Mutating a nanobody against a transglycosylase SLT domain-containing protein

The target is a transglycosylase SLT domain-containing protein from Pseudomonadota, possibly a single domain of it.

Target sequence: MGPITLNAIEECAPKVAAVTMAAIVQQESGGNPLALHDNTTGQSYRPASLAEAARLARTLIQAGHSVDLGLAQINSRNLPALGLGADQVFDPCSNLRAAQVILLGAWSQSGGSLRGALSAYNTGTTNMFH

Starting nanobody, numbered sequentially along the chain: EVQLVESGGGLVQPGGSLRLSCAASGRTSSVNAMGWYRQAPGKGRELVAGINIVADRTGYADSVKGRFTISRDNAKNTLYLQMNSLRPEDTAVYYCAFSKRILAWPYPDDYDYWGQGTLVTVSS

Here is the predicted structure of the unmutated complex.
């Protein structure tokens, strides 16, 4: 895993200023794409691989734990609405895209839901480059 | 830890105004999202308005948009809710809530700190 660059952030999360997303990543995970924090127990983990991170996350989620996952520490409660599995959320670009959706959609009042915000995001993808 | 104390509730006639305050103390530098929630008798807590500091965004429930304004005073660690054109259906206990999570969603489960609530009654 190499360090996350501003160019990679701009590619994966273009609707949020790259320096803002970089600051979030640094604060949440220190740039570790495999960071995993269990809010239920207070335990942090540093899995050695994506496969190990995904297995541990699935185990903890199935046990009913609240866990924060990956570069931006996406909380497990958001995975169903984002359409992400535990393995997908640790992918750096998927994680950054999820963070962007949550940031931009959390305060939208399109029905007051993450699902409504996700729908608005997906329908105008070519507009992201204006 | 962060402690939150709401004030400014009371009885008001329909069409009237109130301004709620939420005084925060403790380690407020770790807070990344703030919101006002309300709970009418027998109902769940619902979002009224929120601020995400990192996204620099505010948001409102459809039922209060245009009538309520959320704001903050960083120097005083105080969150405000200006409520204008009040209606009987705005009657509820109003809570302020603060979250350490940068990616706080507007659901109550994403908020770490809650005040005791202040009652707003809108009645003739």
């Amino acid at each position: 895993m190499g360090p996350i660059t501003l160019n990679a952030i701009e590619e994966c999360a273009p609707k949020v200023a790259a320096v803002t997303m970089a600051a979030i990543v640094q604060q949440e995970s220190g740039g570790n794409p495999l960071a995993l924090h269990d809010n239920t127990t207070g335990q942090s983990y540093r899995p050695a691989s994506l496969a190990e991170a995904a297995r541990l996350a699935r185990t903890l989620i199935q046990a009913g734990h609240s866990v924060d996952l990956g570069l931006a520490q996406i909380n497990s409660r958001n995975l169903p609405a984002l359409g992400l599995g535990a393995d997908q959320v640790f992918d750096p670009c998927s994680n950054l895209r999820a963070a962007q959706v949550i940031l931009l959609g959390a305060w939208s009042q399109s029905g007051g839901s993450l699902r409504g915000a996700l729908s608005a995001y997906n329908t105008g993808t070519t507009n992201m480059f204006h | 830890e962060v402690q939150l104390v709401e004030s400014g509730g009371g009885l008001v006639q329909p069409g009237g105004s109130l301004r709620l305050s939420c005084a925060a103390s403790g380690r407020t530098s770790s807070v990344n999202a703030m919101g006002w929630y309300r709970q009418a008798p027998g109902k769940g807590r619902e979002l009224v308005a929120g601020i995400n500091i990192v996204a620099d965004r505010t948001g409102y429930a459809d039922s209060v948009k245009g009538r309520f304004t959320i704001s903050r005073d960083n120097a005083k660690n105080t969150l405000y809710l200006q409520m204008n054109s009040l209606r009987p259906e705005d009657t509820a206990v109003y809570y302020c809530a603060f979250s350490k999570r940068i990616l706080a969603w507007p659901y109550p489960d994403d908020y770490d700190y809650w005040g005791q609530g202040t009652l707003v009654t809108v009645s003739s």

All structures and outcomes described here are computed predictions, and none has been measured in an experiment.

What does Ala55→Gly do in the binder's CDR2 loop?

Result: The mutant scores below the starting design, which remains the incumbent. Glycine removes a methyl group and loosens the backbone, but neither design has a reliable placement on the target, so contacts cannot explain the difference.

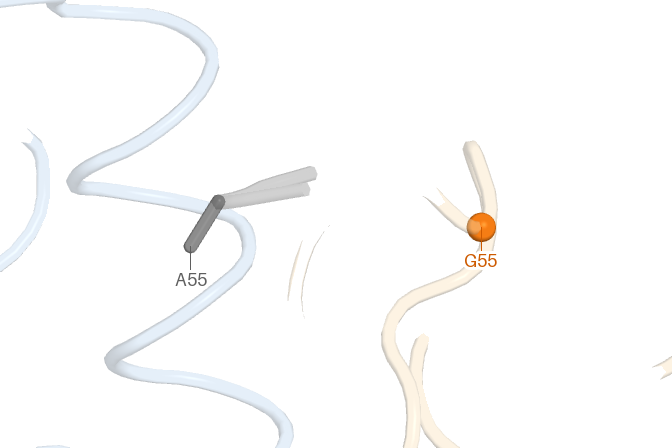
Ala55→Gly, with the old side chain in gray and the new residue in orange; target residues, blue in these close-ups, are too distant to appear here. Only one of the repeated predictions is pictured each time, with dashes for its possible hydrogen bonds; some don't hold up in repeat predictions, and the text doesn't count them.

How does the binder fare with Val54→Leu/Gly59→Tyr/Pro106→Lys?

Result: The combination is predicted to be deleterious and is dropped. It enlarges two CDR2 residues and puts a positive charge in CDR3, with no well-defined complex emerging.

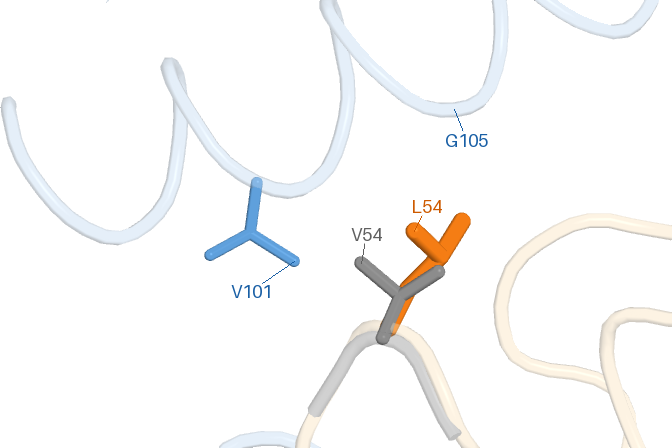
Val54→Leu beside target Val101 and Gly105.

What about Arg101→Ser/Trp105→Tyr/Asp110→Gln, all in the binder's CDR3?

Result: This mutant is expected to be a weaker binder than the start. The loop loses two charges and its largest aromatic side chain shrinks, but the binding mode is too uncertain to show which matters.

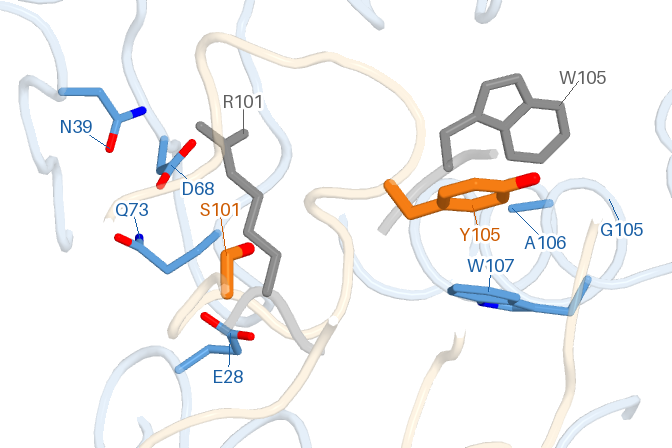
Trp105→Tyr and Arg101→Ser, with target residues including Glu28, Asp68 and Trp107.

Does Leu103→Phe in the binder's CDR3 make a difference?

Result: It scores below the starting design. A flat ring replaces a branched aliphatic side chain, and the nanobody still finds no settled position.

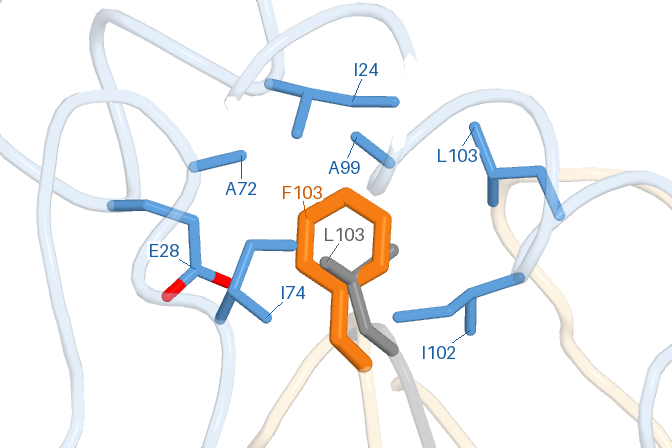
Leu103→Phe among target residues including Ala72, Ala99, Ile102 and Leu103.

What happens when that mutation has a partner, as in Leu103→Phe/Asp109→Tyr?

Result: The pair is also predicted to be deleterious, so the start remains the incumbent. Trading a CDR3 carboxylate for another aromatic ring yields no dependable interface to interpret.

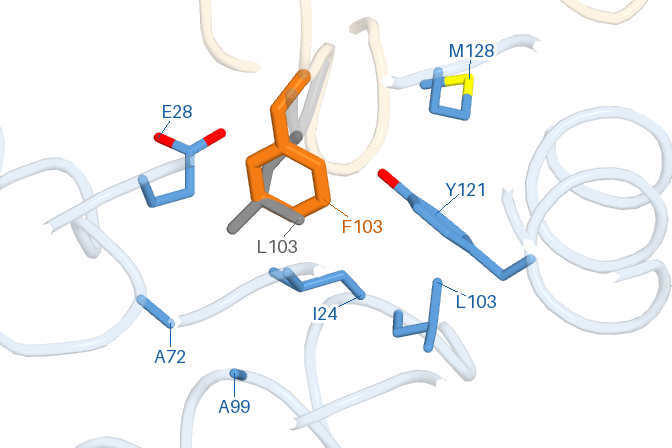
Leu103→Phe in the double mutant, near target Ile24, Ala72, Tyr121 and Met128.

How does Pro106→Ile in the binder's CDR3 compare with the start?

Result: It scores far above the start and becomes the incumbent. The nanobody now adopts a well-defined position, with its Ile106 against target Ala81 and Trp107. Isoleucine offers a branched hydrophobic surface suited to those neighbours, and removing proline frees the backbone, which may let the loop fit the site. The gain belongs to this one mutation, although either effect could be behind it.

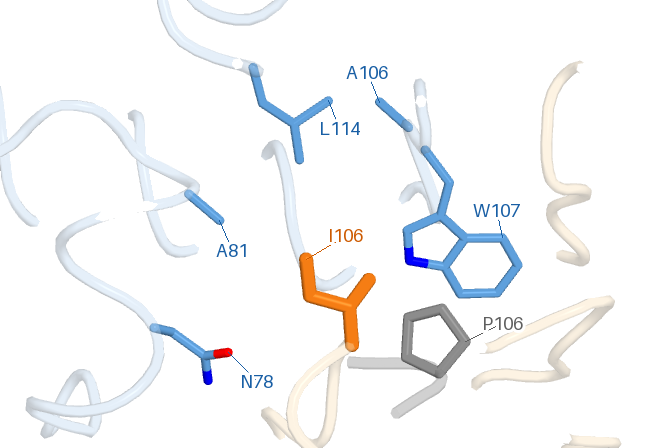
Pro106→Ile with target Asn78, Ala81, Ala106, Trp107 and Leu114.

With Ile106 in place, what comes of Ala104→Ile/Trp105→Asn in the binder?

Result: The mutant is expected to be a much weaker binder, and its placement becomes uncertain. In the incumbent, Ala104 only grazes target Ile102, whereas Trp105 lies against target Asn78, Ala81, Leu82, Val101, Ile102, Trp107 and Leu114. A small, polar asparagine probably cannot fill this largely hydrophobic patch, though added bulk at position 104 may also contribute.

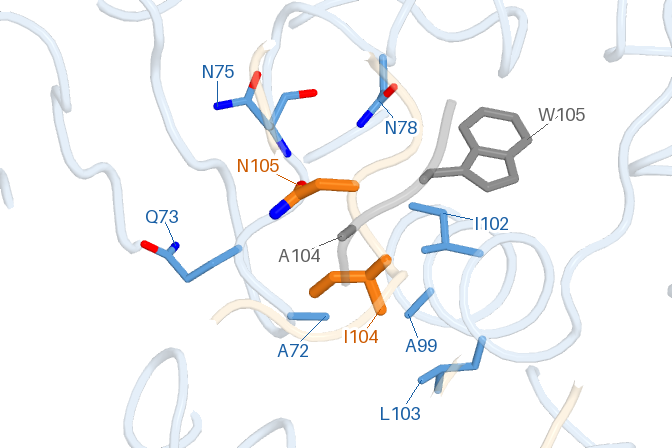
Trp105→Asn and Ala104→Ile, with target residues including Asn78, Ala99 and Ile102.

And if binder position 105 alone changes, through Trp105→Lys?

Result: This is predicted to be strongly deleterious, and the incumbent keeps its tryptophan. The defined binding mode disappears with this single change. Lysine is long but narrow and charged, so it likely fails to replace the broad indole surface against target Leu82, Val101 and Ile102.

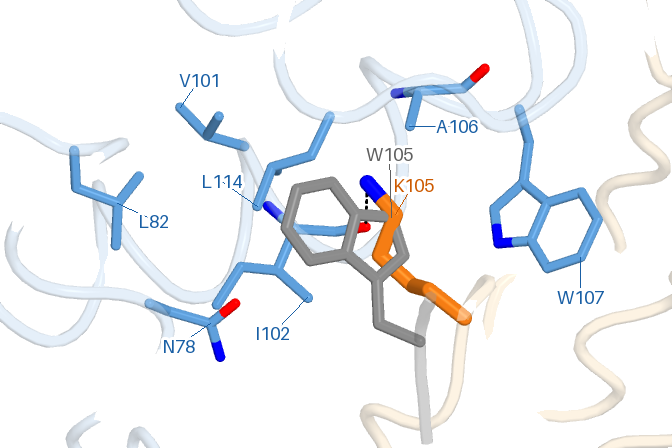
Trp105→Lys amid target residues including Leu82, Val101, Ile102 and Trp107.

Where does Asn52→Ile/Ile102→Val/Leu103→Phe leave the binder?

Result: It scores far below the incumbent and no longer docks reliably. Beforehand, binder Asn52 brushes target Leu103, binder Ile102 rests on target Ile24, and binder Leu103 fits among target Ala72, Ala99, Ile102 and Leu103. Phenylalanine may be the wrong shape for that pocket, in keeping with its earlier showing alone, but the three mutations are not separated here.

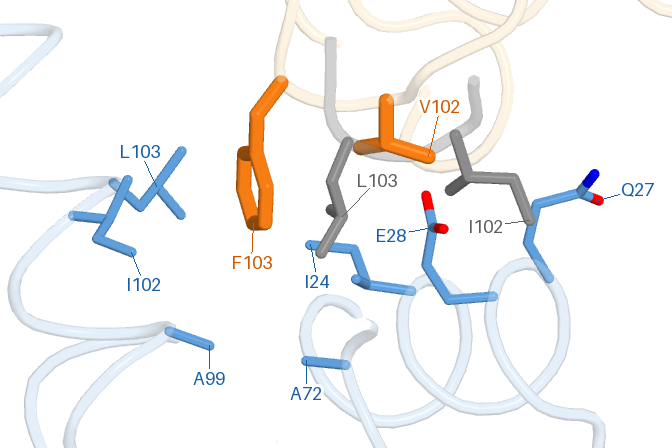
Leu103→Phe and Ile102→Val, with target residues including Ile24, Ala72 and Ala99.

What is the effect of Gly50→Ile/Ile102→His, spanning the binder's CDR2 and CDR3?

Result: The pair is predicted to be beneficial and is carried forward. Binder Ile50 packs against target Trp107, which glycine hardly reached. Binder His102 keeps the contact with target Ile24 and adds hydrogen bonds to target Gln27 and Glu28. Elsewhere, binder Arg57 gains a hydrogen bond to the backbone of target Lys15 and binder Tyr107 meets target Asn78, while binder Ile106 leaves target Ala81. The added packing, the polar contacts or both could account for the gain.

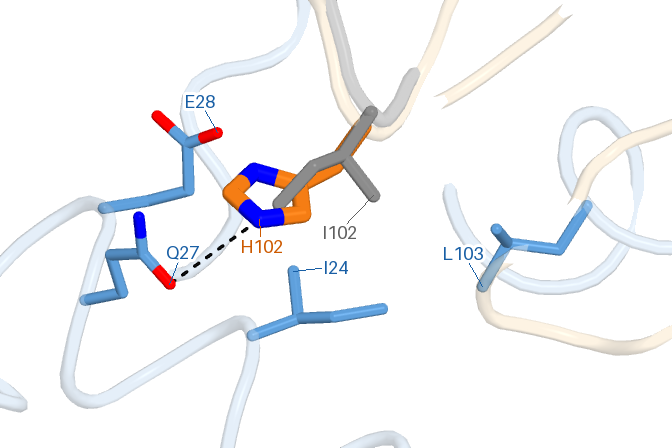
Ile102→His with target Ile24, Gln27, Glu28 and Leu103.

How does this incumbent respond to Val54→Ile/His102→Ile/Asp109→Glu?

Result: The mutant is expected to be a stronger binder and takes over as incumbent. Binder Ile54 lies on target Ile24 as valine did, with an extra carbon to offer. The longer Glu109 rests against target Arg77, which aspartate scarcely touched. Restoring binder Ile102 keeps the packing on target Ile24 but gives up the hydrogen bonds to Gln27 and Glu28. Those bonds therefore seem dispensable, although the other two mutations may be offsetting their loss.

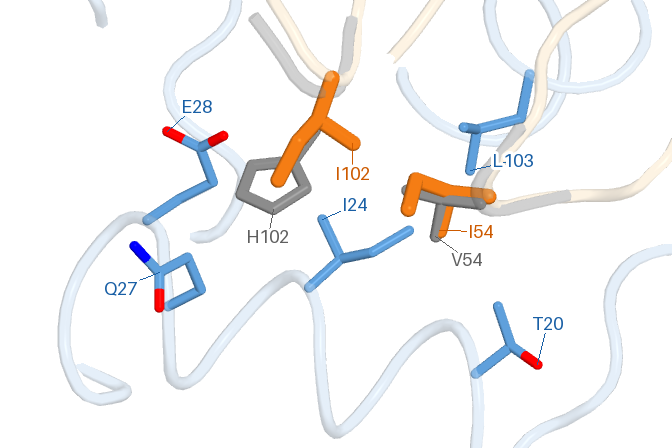
His102→Ile and Val54→Ile, with target residues including Thr20, Ile24, Gln27 and Glu28.

What follows from Ile54→Gly/Gly59→Arg in the binder's CDR2?

Result: This mutant scores far below the incumbent. Binder Gly59 made only glancing contacts, whereas Arg59 hydrogen bonds to the backbone of target Ile102, Leu103 and Gly105 and lies against target Leu103, Leu104 and Trp107. Binder Glu46, Leu47 and Arg101 gain contacts too. However, Gly54 abandons target Ile24 and merely skims Thr20, binder Arg57 loses its bond to target Lys15, and binder Trp105 loses both its bond to the target Ala106 backbone and its packing on target Trp107. The new contacts apparently do not repay the disruption of established ones.

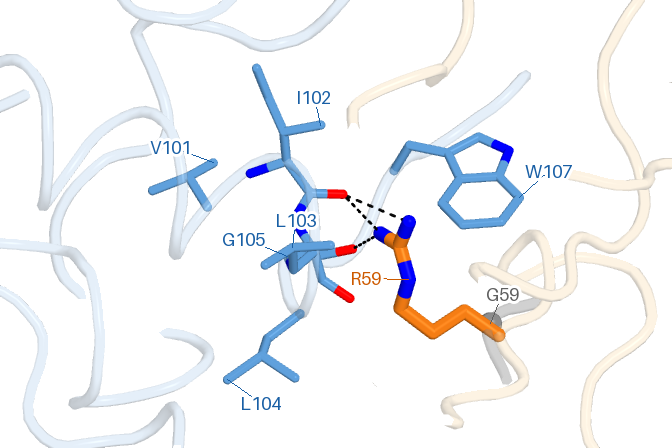
Gly59→Arg beside target Val101 through Gly105 and Trp107.

How do the binder mutations Asn52→Trp/Ile106→Met turn out?

Result: They are predicted to be highly deleterious, leaving no trustworthy pose. In the incumbent, Asn52 sits against target Leu103, and Ile106 against target Trp107 and Leu114. Tryptophan may crowd the first site, or flexible methionine may fit the second less well than a branched residue.

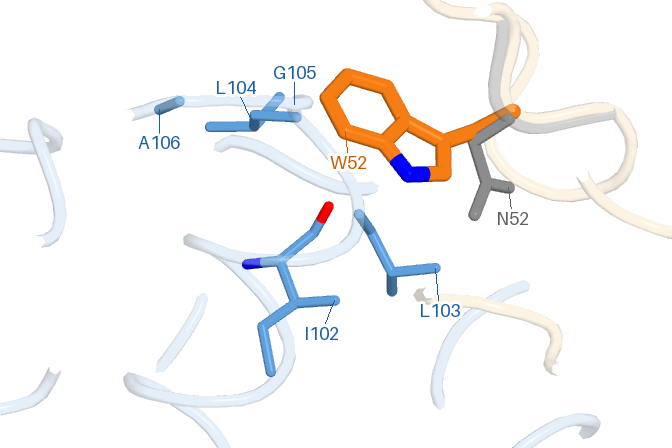
Asn52→Trp alongside target Ile102 through Ala106.

What does Arg57→Trp/Tyr107→Phe do for the binder?

Result: The mutant is expected to be a far weaker binder. Trp57 still touches target Leu104 but lacks arginine's hydrogen bond to the target Lys15 backbone. Binder Phe107, without the hydroxyl, keeps target Arg77 and Asn78 but loses Leu114. Binder Trp105 also loses its bond to target Ala106 and its contact with Gly116, suggesting that the disturbance spreads beyond the mutated sites.

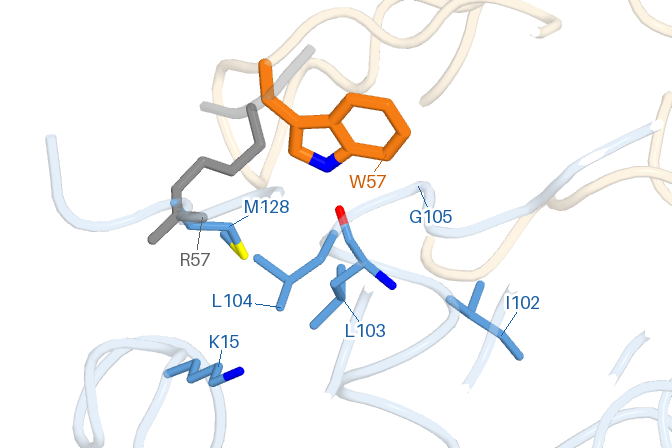
Arg57→Trp with target residues including Lys15, Leu104 and Met128.

What if the binder's CDR3 takes Leu103→Tyr/Tyr107→Arg?

Result: It scores far below the incumbent, with no clear binding mode. Tyrosine brings a ring and a hydroxyl to the nonpolar pocket around target Ala72 and Ala99 that leucine occupied. Arginine replaces a ring that lay on target Arg77, Asn78 and Leu114, and could be repelled by Arg77. Either change might be enough.

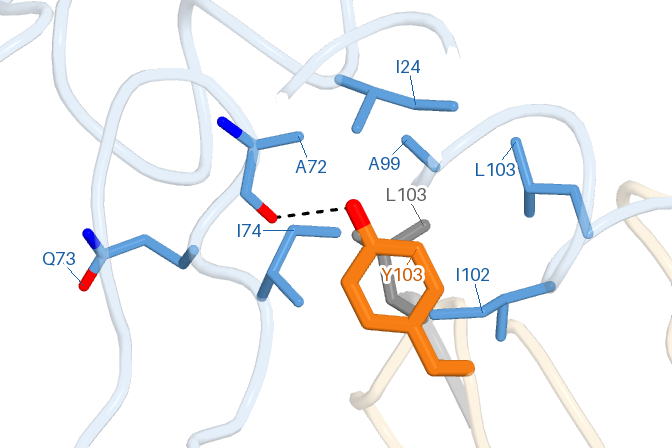
Leu103→Tyr among target residues including Ala72, Ile74, Ala99 and Ile102.

How does Ile106→Val/Glu109→Gln in the same loop compare?

Result: The pair is predicted to be neutral, and the incumbent stays. Binder Val106 preserves the contacts with target Trp107 and Leu114. Binder Gln109 remains against target Arg77 and adds a hydrogen bond to it through its own backbone. A smaller branched residue and an uncharged amide thus seem tolerated, at least together.

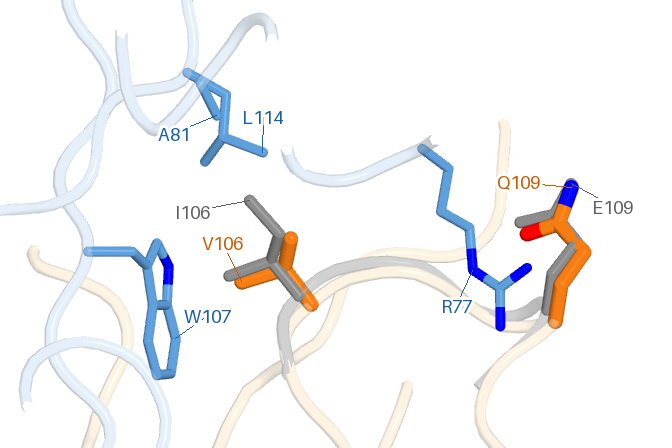
Ile106→Val and Glu109→Gln with target Arg77, Ala81, Trp107 and Leu114.

What becomes of the binder with Arg57→Leu/Gly59→Ala/Glu109→Thr?

Result: It is expected to bind much more weakly and cannot be placed with confidence. Leucine cannot make the side-chain hydrogen bond that arginine offers target Lys15, and threonine may be too short to reach target Arg77. Alanine adds a methyl where glycine skirts target Leu104, Gly105 and Trp107. The share of each is unknown.

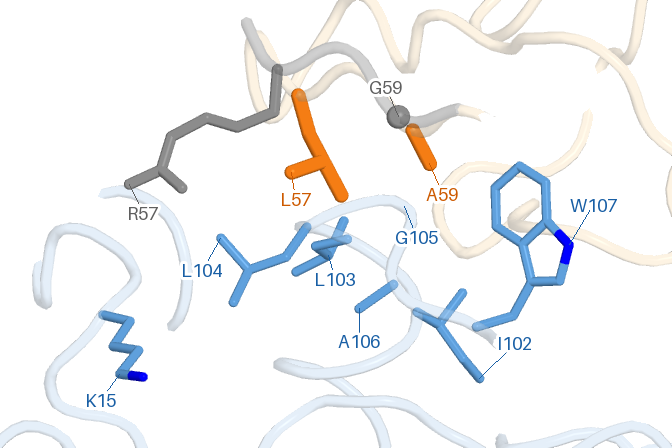
Arg57→Leu and Gly59→Ala, with target residues including Lys15, Leu104 and Trp107.

What is the outcome of Asn52→Leu/Gly59→Phe in the binder's CDR2?

Result: The mutations are predicted to be strongly deleterious, and the pose becomes unreliable. Both add hydrophobic bulk facing the target stretch from Leu103 to Trp107, where asparagine and glycine sat. Space may be limited there, though neither position is ever mutated alone.

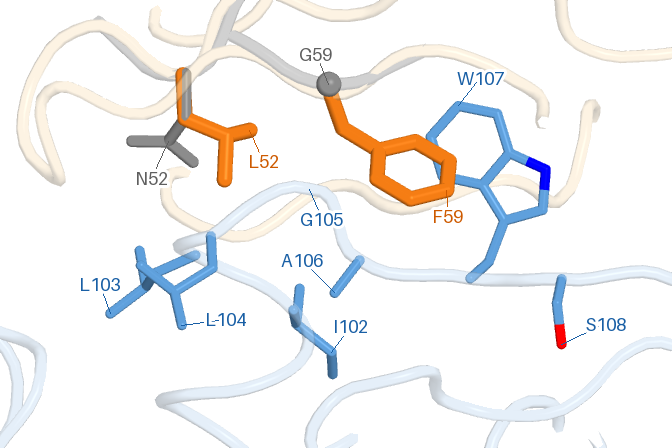
Gly59→Phe and Asn52→Leu alongside target Ile102 through Ser108.

The best design overall carries Gly50→Ile/Val54→Ile/Pro106→Ile/Asp109→Glu. It scores far above the start and has a confidently predicted interface.

Final sequence: EVQLVESGGGLVQPGGSLRLSCAASGRTSSVNAMGWYRQAPGKGRELVAIINIIADRTGYADSVKGRFTISRDNAKNTLYLQMNSLRPEDTAVYYCAFSKRILAWIYPEDYDYWGQGTLVTVSS

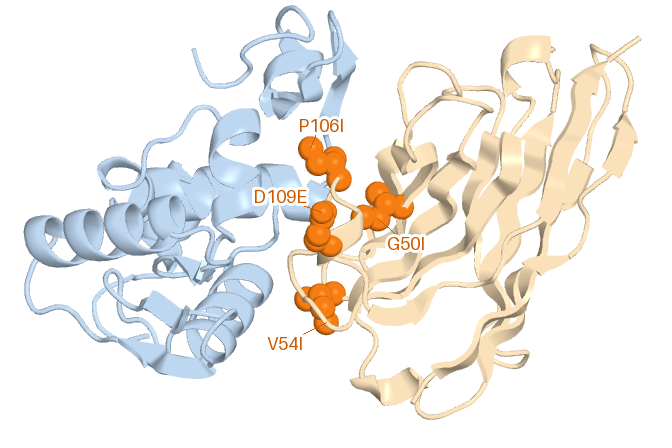
The final complex, with the target in pale blue, the binder in pale orange and the side chains that differ from the start as orange spheres.

What does this target want from a binder? The predictions favor a hydrophobic CDR3 core. Binder Trp105 covers the patch around target Leu82, Val101 and Ile102 and hydrogen bonds to the Ala106 backbone, while binder Leu103 fills the pocket by target Ala72 and Ala99. Position 106 suits a branched aliphatic residue, isoleucine or apparently valine, against target Trp107 and Leu114.

Around that core, the favored design sets binder Ile50 and framework Leu47 and Ala61 against target Trp107, and binder Ile54 and Ile102 against target Ile24. Its Arg57 bonds to the target Lys15 backbone, and its Tyr107 and Glu109 lie on target Arg77, with the charge at 109 seemingly optional. Salt bridges join binder Arg101 to target Asp68 and binder Asp110 to target Arg77, although neither is tested alone and Arg101 also sits near the like charge of Arg77.

The predictions most directly disfavor proline at binder position 106, lysine at 105 and, in the starting design, phenylalanine at 103 and glycine at 55. Combined mutations also argue against enlarging residues 52 and 59, stripping the side chain from 54, or replacing Arg57 or Tyr107. Extra contacts appear to be a poor trade when they loosen the hold of Trp105.